Q: How does a small helical binder grip a surface where nonpolar side chains lie among polar groups, charges and exposed backbone? That is the problem at this site on a flavin reductase from Comamonadaceae.

Target: MLAPTPPLLSEPGSRQFRSAMGMFATGVAIVTVRTATGEVAGLTVNSFNSVSMHPPLIVWSLACRSHAVPAFSAATHYAINVLPADQHALALRFASSTGDRWQGVDWQPGLGGAPLLAGALAQFECANQHHQLEGDHLLFIGRVERCVHRSDAAPLVFHGGKFFTEPLA

Starting 72-residue minibinder: SAANELHNFFVKQGDEELNNAFIEFYLEWQENKDKDPEKVEKSAEKLKKFAYKKISKEDADKAVKLLDEILQ

Structure prediction before any mutation:
Amino acid sequence: MLAPTPPLLSEPGSRQFRSAMGMFATGVAIVTVRTATGEVAGLTVNSFNSVSMHPPLIVWSLACRSHAVPAFSAATHYAINVLPADQHALALRFASSTGDRWQGVDWQPGLGGAPLLAGALAQFECANQHHQLEGDHLLFIGRVERCVHRSDAAPLVFHGGKFFTEPLA
Amino acid sequence: SAANELHNFFVKQGDEELNNAFIEFYLEWQENKDKDPEKVEKSAEKLKKFAYKKISKEDADKAVKLLDEILQ
């Protein structure tokens, strides 16, 4: 009788994986887009990171179940709006609902019409270079065509599943 | 991959409902291709019928070819 082949290594549980990911403190951003029909959409993410300097490339991911998938998949451009600590309420607004999240929001159109949110700590205006399916998310690579920043405000931080608004020491 | 090619193909059609229908199939395939192949096949047939309803026969035929590659 042949010895059984050992099983493949198991995956971490979803809770364990999420908890471990939460230990990596991140900034918080709102990714914004204008559709071909002139509607705007946005969502709060903490998956933003740099990829390349030459050319300037960034990455972020979008859950396949998100209602924003058609808008971001088809868009020529989008903007990454990095949030300062005093915009915690804005982060919550774009994280949790599909209601009229845009009422009273102060923004100007950027490249491709993508909203540039007033007061952002930094903004990256991206050509939607490509995206690809990776498990249950779409991974977006954007080529940065324009970016700005300011240094006079503390960042909004996400860590351990919580937002932090305190200035860094 | 054939899944990425099919997704991009449907995005180019400009039809939000078709894109959503593809995503529903893709998530079904991801979850159940090994556990419940019959459920995946039913989802695939639903997507095929929807494509023929929404886009030209020529384009739907191309989409079905890619879909069959995914199911292999």
């Amino acid at each position: 009788m042949l010895a059984p082949t050992p099983p493949l290594l198991s995956e971490p549980g979803s809770r364990q994986f999420r908890s471990a990911m939460g230990m990596f403190a991140t900034g918080v951003a709102i990714v914004t887009v204008r559709t071909a029909t002139g509607e705007v959409a946005g969502l709060t993410v903490n998956s933003f990171n740099s990829v390349s300097m030459h050319p300037p490339l960034i990455v972020w991911s979008l859950a396949c179940r998100s209602h924003a998938v058609p808008a971001f998949s088809a868009a020529t451009h989008y903007a990454i709006n990095v949030l300062p600590a005093d915009q915690h309420a804005l982060a919550l607004r774009f994280a949790s609902s599909t209601g009229d999240r845009w009422q009273g929001v102060d923004w100007q159109p950027g490249l491709g019409g993508a909203p540039l949110l007033a007061g952002a700590l930094a903004q990256f205006e991206c050509a939607n270079q490509h995206h690809q399916l990776e498990g249950d998310h779409l991974l977006f690579i954007g080529r940065v065509e324009r970016c700005v920043h300011r240094s006079d405000a503390a960042p909004l931080v996400f860590h351990g599943g919580k937002f932090f608004t305190e200035p860094l020491a | 991959s054939a899944a990425n090619e099919l997704h991009n193909f449907f995005v180019k059609q400009g039809d939000e409902e078709l894109n959503n229908a593809f995503i529903e199939f893709y998530l079904e395939w991801q979850e159940n291709k090994d556990k419940d192949p019959e459920k995946v096949e039913k989802s695939a047939e639903k997507l095929k019928k929807f494509a023929y309803k929404k886009i030209s026969k020529e384009d739907a035929d191309k989409a079905v070819k890619l879909l069959d590659e995914i199911l292999q």

A: It has to balance burying nonpolar surface against satisfying polar groups. Every verdict on binding here, like every structure, is computed rather than measured.

Q: Binder His7, in helix 1, rests against target Leu138. How would you describe the impact of His7Tyr on binding?

A: Negligible, most likely. Tyrosine hydrogen-bonds to target Ser73 and His131 and touches His131, Leu133 and Leu138, while binder Val11 loses target Ala74. The added contacts bring no clear benefit, and the parent sequence, the best design so far, stays.

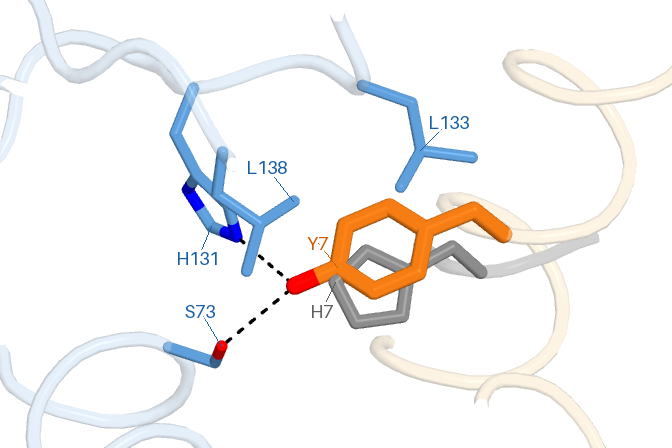
His7Tyr beside target Ser73, His131, Leu133 and Leu138, with the old side chain gray, the new one orange and target residues blue. These views use one predicted model apiece and draw its polar contacts as dashes; the text counts only contacts that most of the models share.

Q: In helix 2, Ile23 touches target Cys64, and Gln30 grazes target Gly135 and Asp136. Is binding diminished in the Ile23Asp/Gln30Ala mutant?

A: Yes, sharply, by prediction. No reliable bound arrangement emerges. Burying a carboxylate at position 23 may be costly, though neither mutation is isolated.

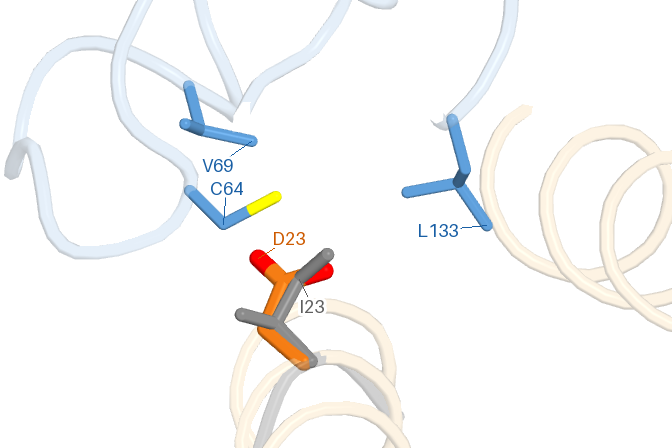
Ile23Asp, laid onto the parent's pose, near target Cys64, Val69 and Leu133.

Q: Binder Asn8 only brushes target His131, as Asn20 does target Pro70. Would Asn8His/Asn20Tyr be expected to raise or lower binding?

A: Raise it, most likely, and both join the parent sequence. His8 lies against target His131 and hydrogen-bonds to its backbone; Tyr20 does likewise with target His67 and also covers Pro70. Binder Asn19 gains target Pro70, while His7 loses target Leu138. The rings probably span gaps that asparagine cannot, though their shares are unclear.

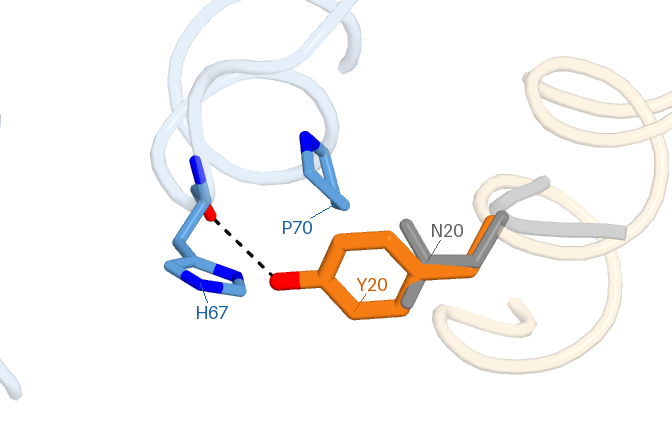
Asn20Tyr beside target His67 and Pro70.

Q: With Tyr20 on target His67 and Pro70, what impact does Tyr20Glu have on binding?

A: Negative, the prediction says. Glutamate keeps Pro70 but loses His67 and its hydrogen bond, suggesting that the tyrosine's hold on this loop matters. Tyr20 stays.

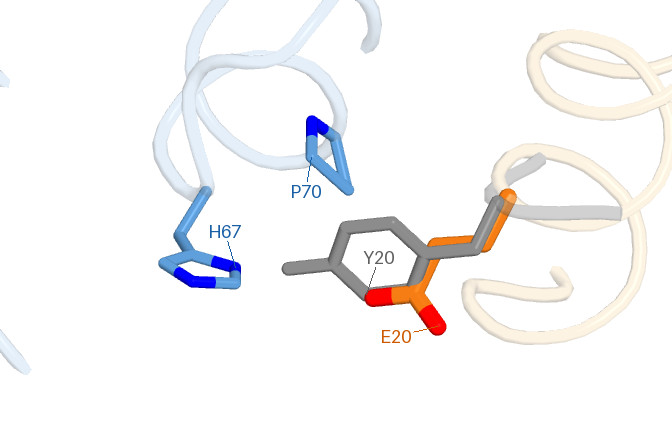
Tyr20Glu beside target His67 and Pro70.

Q: Binder Glu16 meets target Pro70, and Leu27 meets target Cys64 and Arg65. Does Glu16Ser/Leu27Ala diminish binding?

A: Yes, predicted binding falls steeply, and the binder cannot be placed with confidence. Shortening both side chains plausibly strips support from helix 2, but either could be responsible.

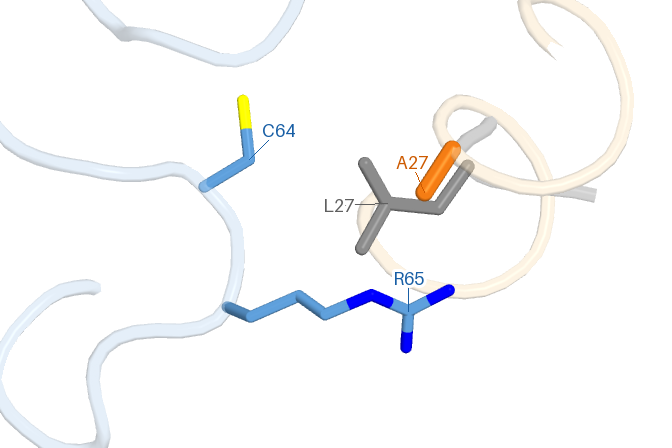
Leu27Ala near target Cys64 and Arg65.

Q: Binder His7 now touches and hydrogen-bonds to target His131. In this parent sequence, should His7Tyr raise or lower binding?

A: Neither; binding is expected to stay about level, so His7 remains. Tyrosine keeps that bond and adds target Leu133 and Leu138, but other binder residues lose contacts with target Val69, Pro70 and Ala74, perhaps offsetting the gain.

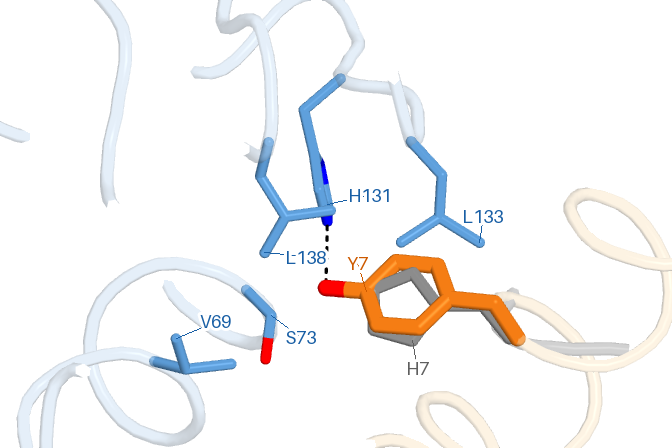
His7Tyr among target Val69, Ser73, His131, Leu133 and Leu138.

Q: Binder Ile23 sits against target Cys64 and Val69. How would you describe the effect of Ile23Met?

A: Positive for predicted binding, and it is carried forward. Methionine keeps both partners and reaches target Leu133 and Leu138. Its longer, flexible chain seems to fill this nonpolar patch better than branched isoleucine.

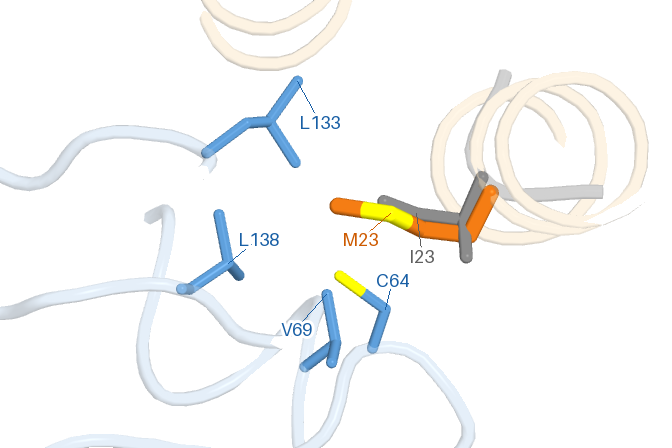
Ile23Met among target Cys64, Val69, Leu133 and Leu138.

Q: Binder Leu27 lies against target Cys64, Arg65 and Asp136. Is binding diminished in the Leu27Glu mutant?

A: Yes, greatly, as modelled, leaving no trustworthy pose. Although Arg65 offers an opposite charge, glutamate probably sacrifices nonpolar packing and may be repelled by Asp136.

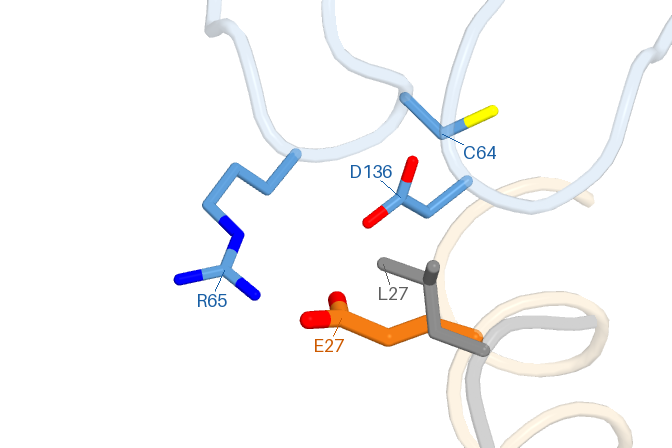
Leu27Glu near target Cys64, Arg65 and Asp136.

Q: Binder Val11 touches target Ser73 and Ala74, and Gln30 now hydrogen-bonds to target Gly135's backbone. Would Val11Leu/Gln30Tyr raise or lower binding?

A: Lower it, by prediction. Leu11 keeps only Ser73, and Tyr30 touches target Gly135 and Asp136 without the hydrogen bond. Binder Tyr20 and Met23 also lose some packing, so the added bulk may shift the helices.

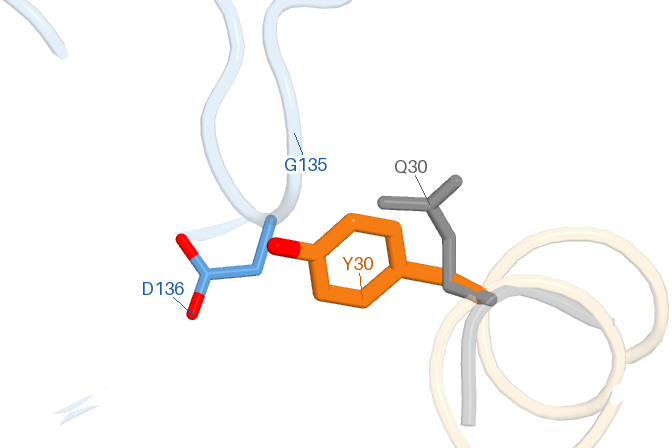
Gln30Tyr beside target Gly135 and Asp136.

Q: Binder His7 hydrogen-bonds to target His131, and Gln30 still holds target Gly135. What is the impact of His7Tyr/Gln30Leu on binding?

A: Positive, as computed, and both enter the parent sequence. Tyr7 hydrogen-bonds to target Ser73 and His131 and covers Leu133 and Leu138; Leu30 lies on target Gly135 and Asp136, giving up the backbone bond. Since His7Tyr alone is neutral in earlier backgrounds, leucine or the combination may explain the gain.

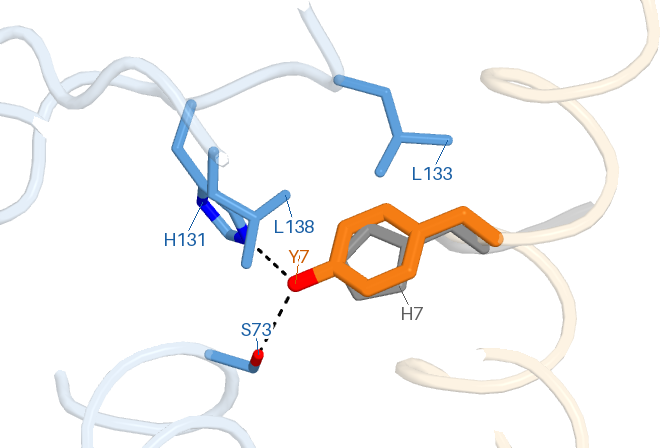
His7Tyr beside target Ser73, His131, Leu133 and Leu138.

Q: The binder's Asp68, in helix 4, has no lasting target contact. Does Asp68Glu diminish binding?

A: No, predicted binding is undiminished. Glutamate finds no steady partner either, which probably explains the indifference. The parent sequence keeps Asp68.

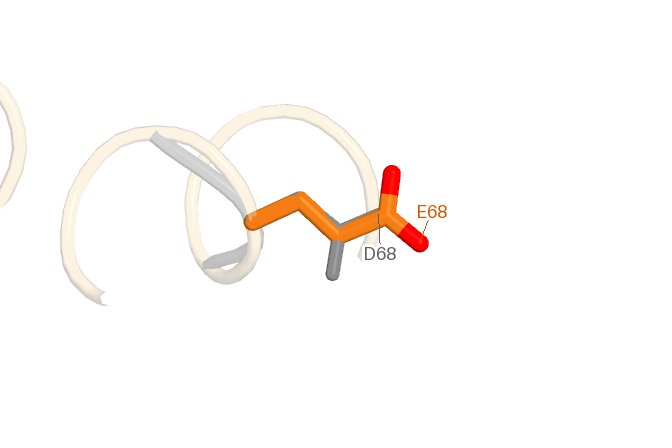
Asp68Glu, with no target residue near enough to draw.

Q: Binder Asn4 touches target Gln132 and Leu133, hydrogen-bonding to the latter's backbone, while Leu30 covers target Gly135 and Asp136. Would Asn4Ile/Leu30Ala raise or lower binding?

A: Lower it severely, according to the prediction, with no dependable pose. Isoleucine's side chain cannot hydrogen-bond and alanine has little reach, so either end of the interface may loosen.

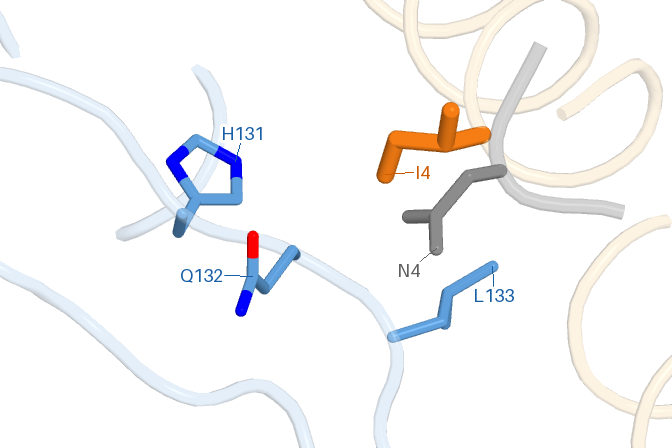
Asn4Ile near target His131, Gln132 and Leu133.

Q: Binder Tyr20 holds target His67 and Pro70; Leu27 meets target Cys64, Arg65 and Asp136. How does Tyr20His/Leu27Ser affect binding?

A: Very negatively, as modelled. His20 only skims its partners, Ser27 retains just Arg65, and binder Leu30 loses target Gly135. Both replacements seem too small to cover these loops.

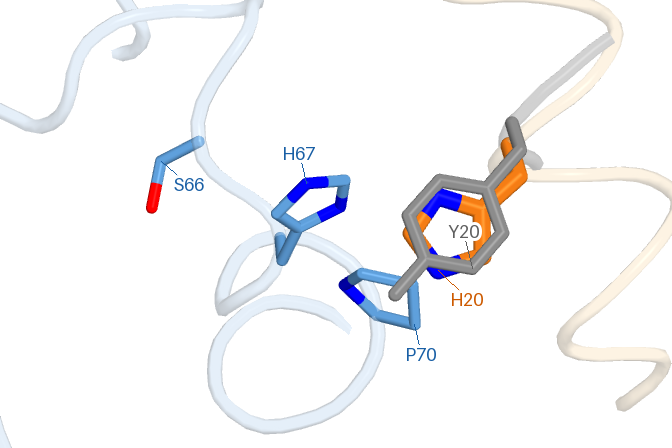
Tyr20His near target Ser66, His67 and Pro70.

Q: Binder Asn19 touches target Pro70 and hydrogen-bonds to Ser73. Is binding diminished in the Asn19Leu mutant?

A: No; it is predicted to be enhanced, and the mutation is kept. Leucine settles on target Val69 and Pro70, and binder Tyr7 gains packing against target Ser73. Nonpolar contact with this target helix apparently outweighs the lost hydrogen bond.

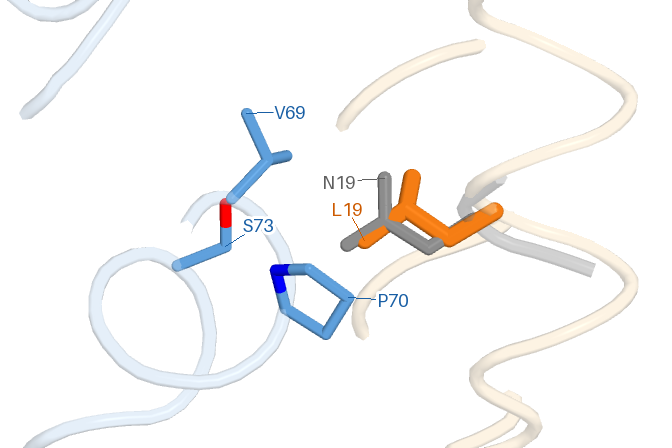
Asn19Leu beside target Val69, Pro70 and Ser73.

Q: Binder Tyr7 hydrogen-bonds to target Ser73 and His131, and Leu19 covers target Val69 and Pro70. Should Tyr7His/Leu19Tyr raise or lower binding?

A: A large drop is expected. His7 lacks the Ser73 bond. Tyr19 keeps leucine's partners, but binder Tyr20, Phe22 and Met23 each lose packing, hinting that the larger ring displaces helix 2. The two effects cannot be separated here.

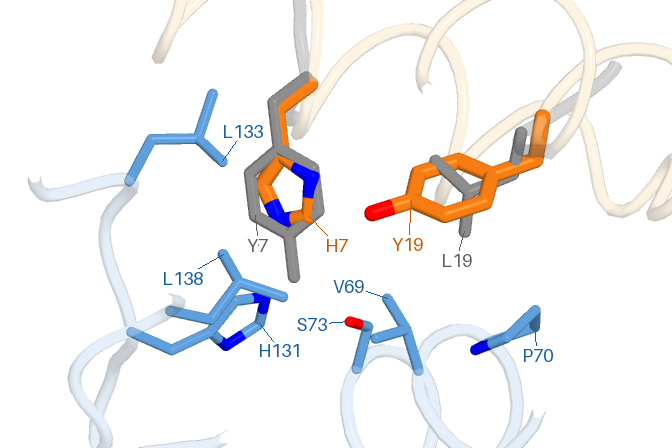
Tyr7His/Leu19Tyr among target Val69, Pro70, Ser73, His131, Leu133 and Leu138.

Q: Binder Leu27 and Leu30 together cover target Cys64, Arg65, Gly135 and Asp136. What impact does Leu27Phe/Leu30Tyr have?

A: Strongly negative for predicted binding. Phe27 keeps only Arg65 and Tyr30 only Asp136, and a new salt bridge from binder Glu24 to target Arg65 does not compensate. The rings probably fit these loops poorly.

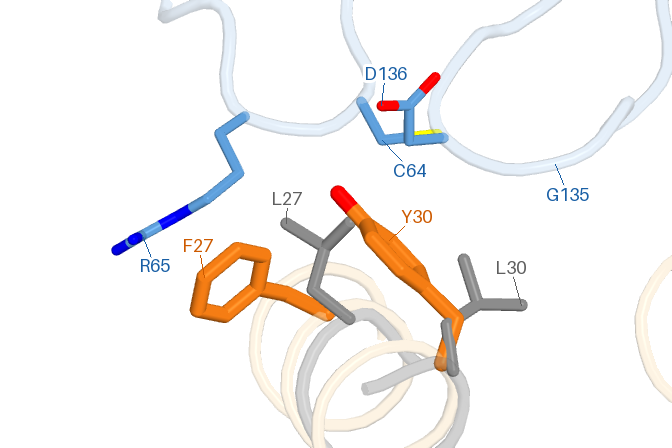
Leu27Phe/Leu30Tyr beside target Cys64, Arg65, Gly135 and Asp136.

Q: Binder Tyr7 hydrogen-bonds to target Ser73 and His131, and Tyr20 to target His67. Does Tyr7His/Tyr20Gln diminish binding?

A: Yes, the computed loss is large. His7 gives up target Ser73 and Leu133, while Gln20 keeps only target Pro70. As with glutamate there, losing His67 plausibly contributes.

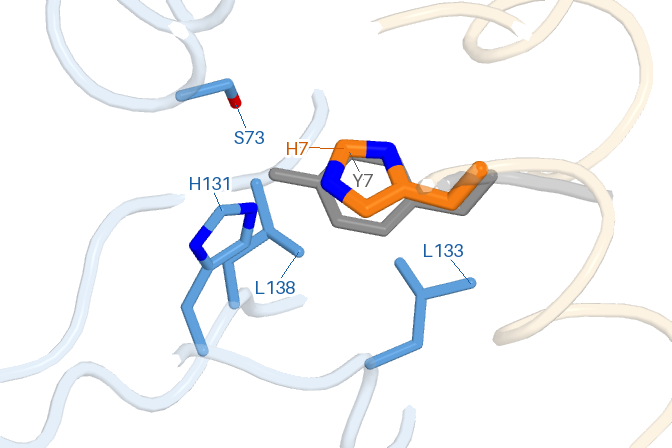
Tyr7His beside target Ser73, His131, Leu133 and Leu138.

Q: Binder Phe22 leans on target Leu133, and Leu27 on target Cys64, Arg65 and Asp136. Would Phe22Arg/Leu27Gln raise or lower binding?

A: Lower it greatly, by prediction. Arg22 hardly reaches Leu133, and binder Tyr7 loses target Ser73. Gln27 hydrogen-bonds to target Arg65, which also gains a salt bridge from binder Glu31, but these polar links seem a poor exchange for nonpolar packing.

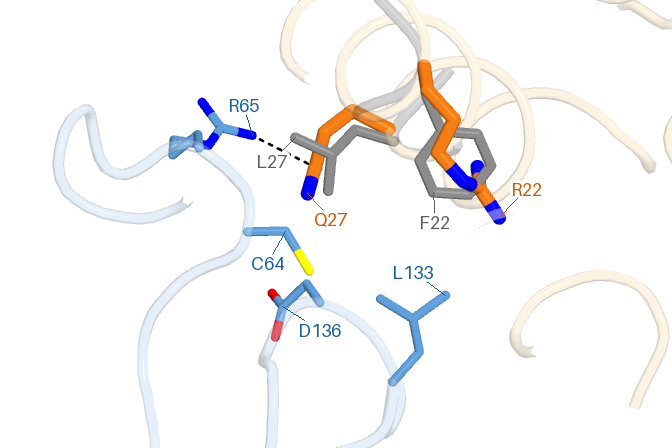
Phe22Arg/Leu27Gln near target Cys64, Arg65, Leu133 and Asp136.

Q: Which design is best overall?

A: The one carrying His7Tyr/Asn8His/Asn19Leu/Asn20Tyr/Ile23Met/Gln30Leu. It is predicted to bind far better than the start, with a confidently modelled interface.

Its sequence: SAANELYHFFVKQGDEELLYAFMEFYLEWLENKDKDPEKVEKSAEKLKKFAYKKISKEDADKAVKLLDEILQ

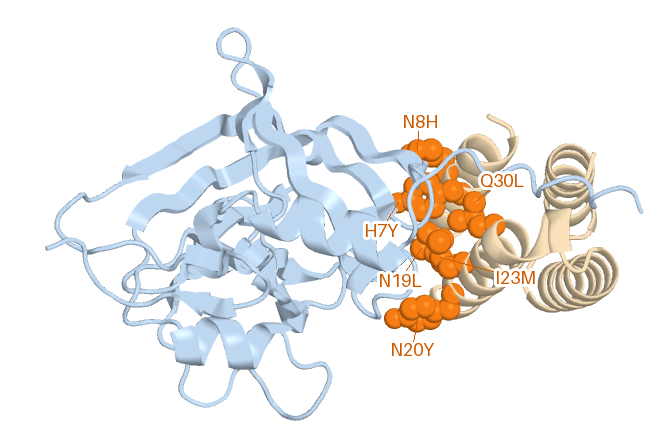
The final complex, with the target pale blue, the binder pale orange and side chains that differ from the start as orange spheres.

Q: What does this target want from a binder?

A: The predictions favor a nonpolar center edged with hydrogen bonds, many to target backbone. On binder helix 1, that means Asn4 and His8 bonding to the target strand at Leu133 and His131, Tyr7 linking target Ser73 to His131, and Val11 beside Ser73.

On helix 2, they favor Leu19, Phe22 and flexible Met23 over the target patch of Cys64, Val69, Pro70, Leu133 and Leu138. Binder Tyr20 and Tyr26 bond to the backbone of target His67 and Gly135, though Tyr26 is never varied, and leucines at 27 and 30 fit against the loops.

They disfavor glutamate at 20 or 27. Paired mutations, where blame is less certain, also warn against charge at 22 or 23, smaller side chains at 20, 27 or 30, aromatic rings at 19, 27 or 30, and trading nonpolar packing for salt bridges to target Arg65.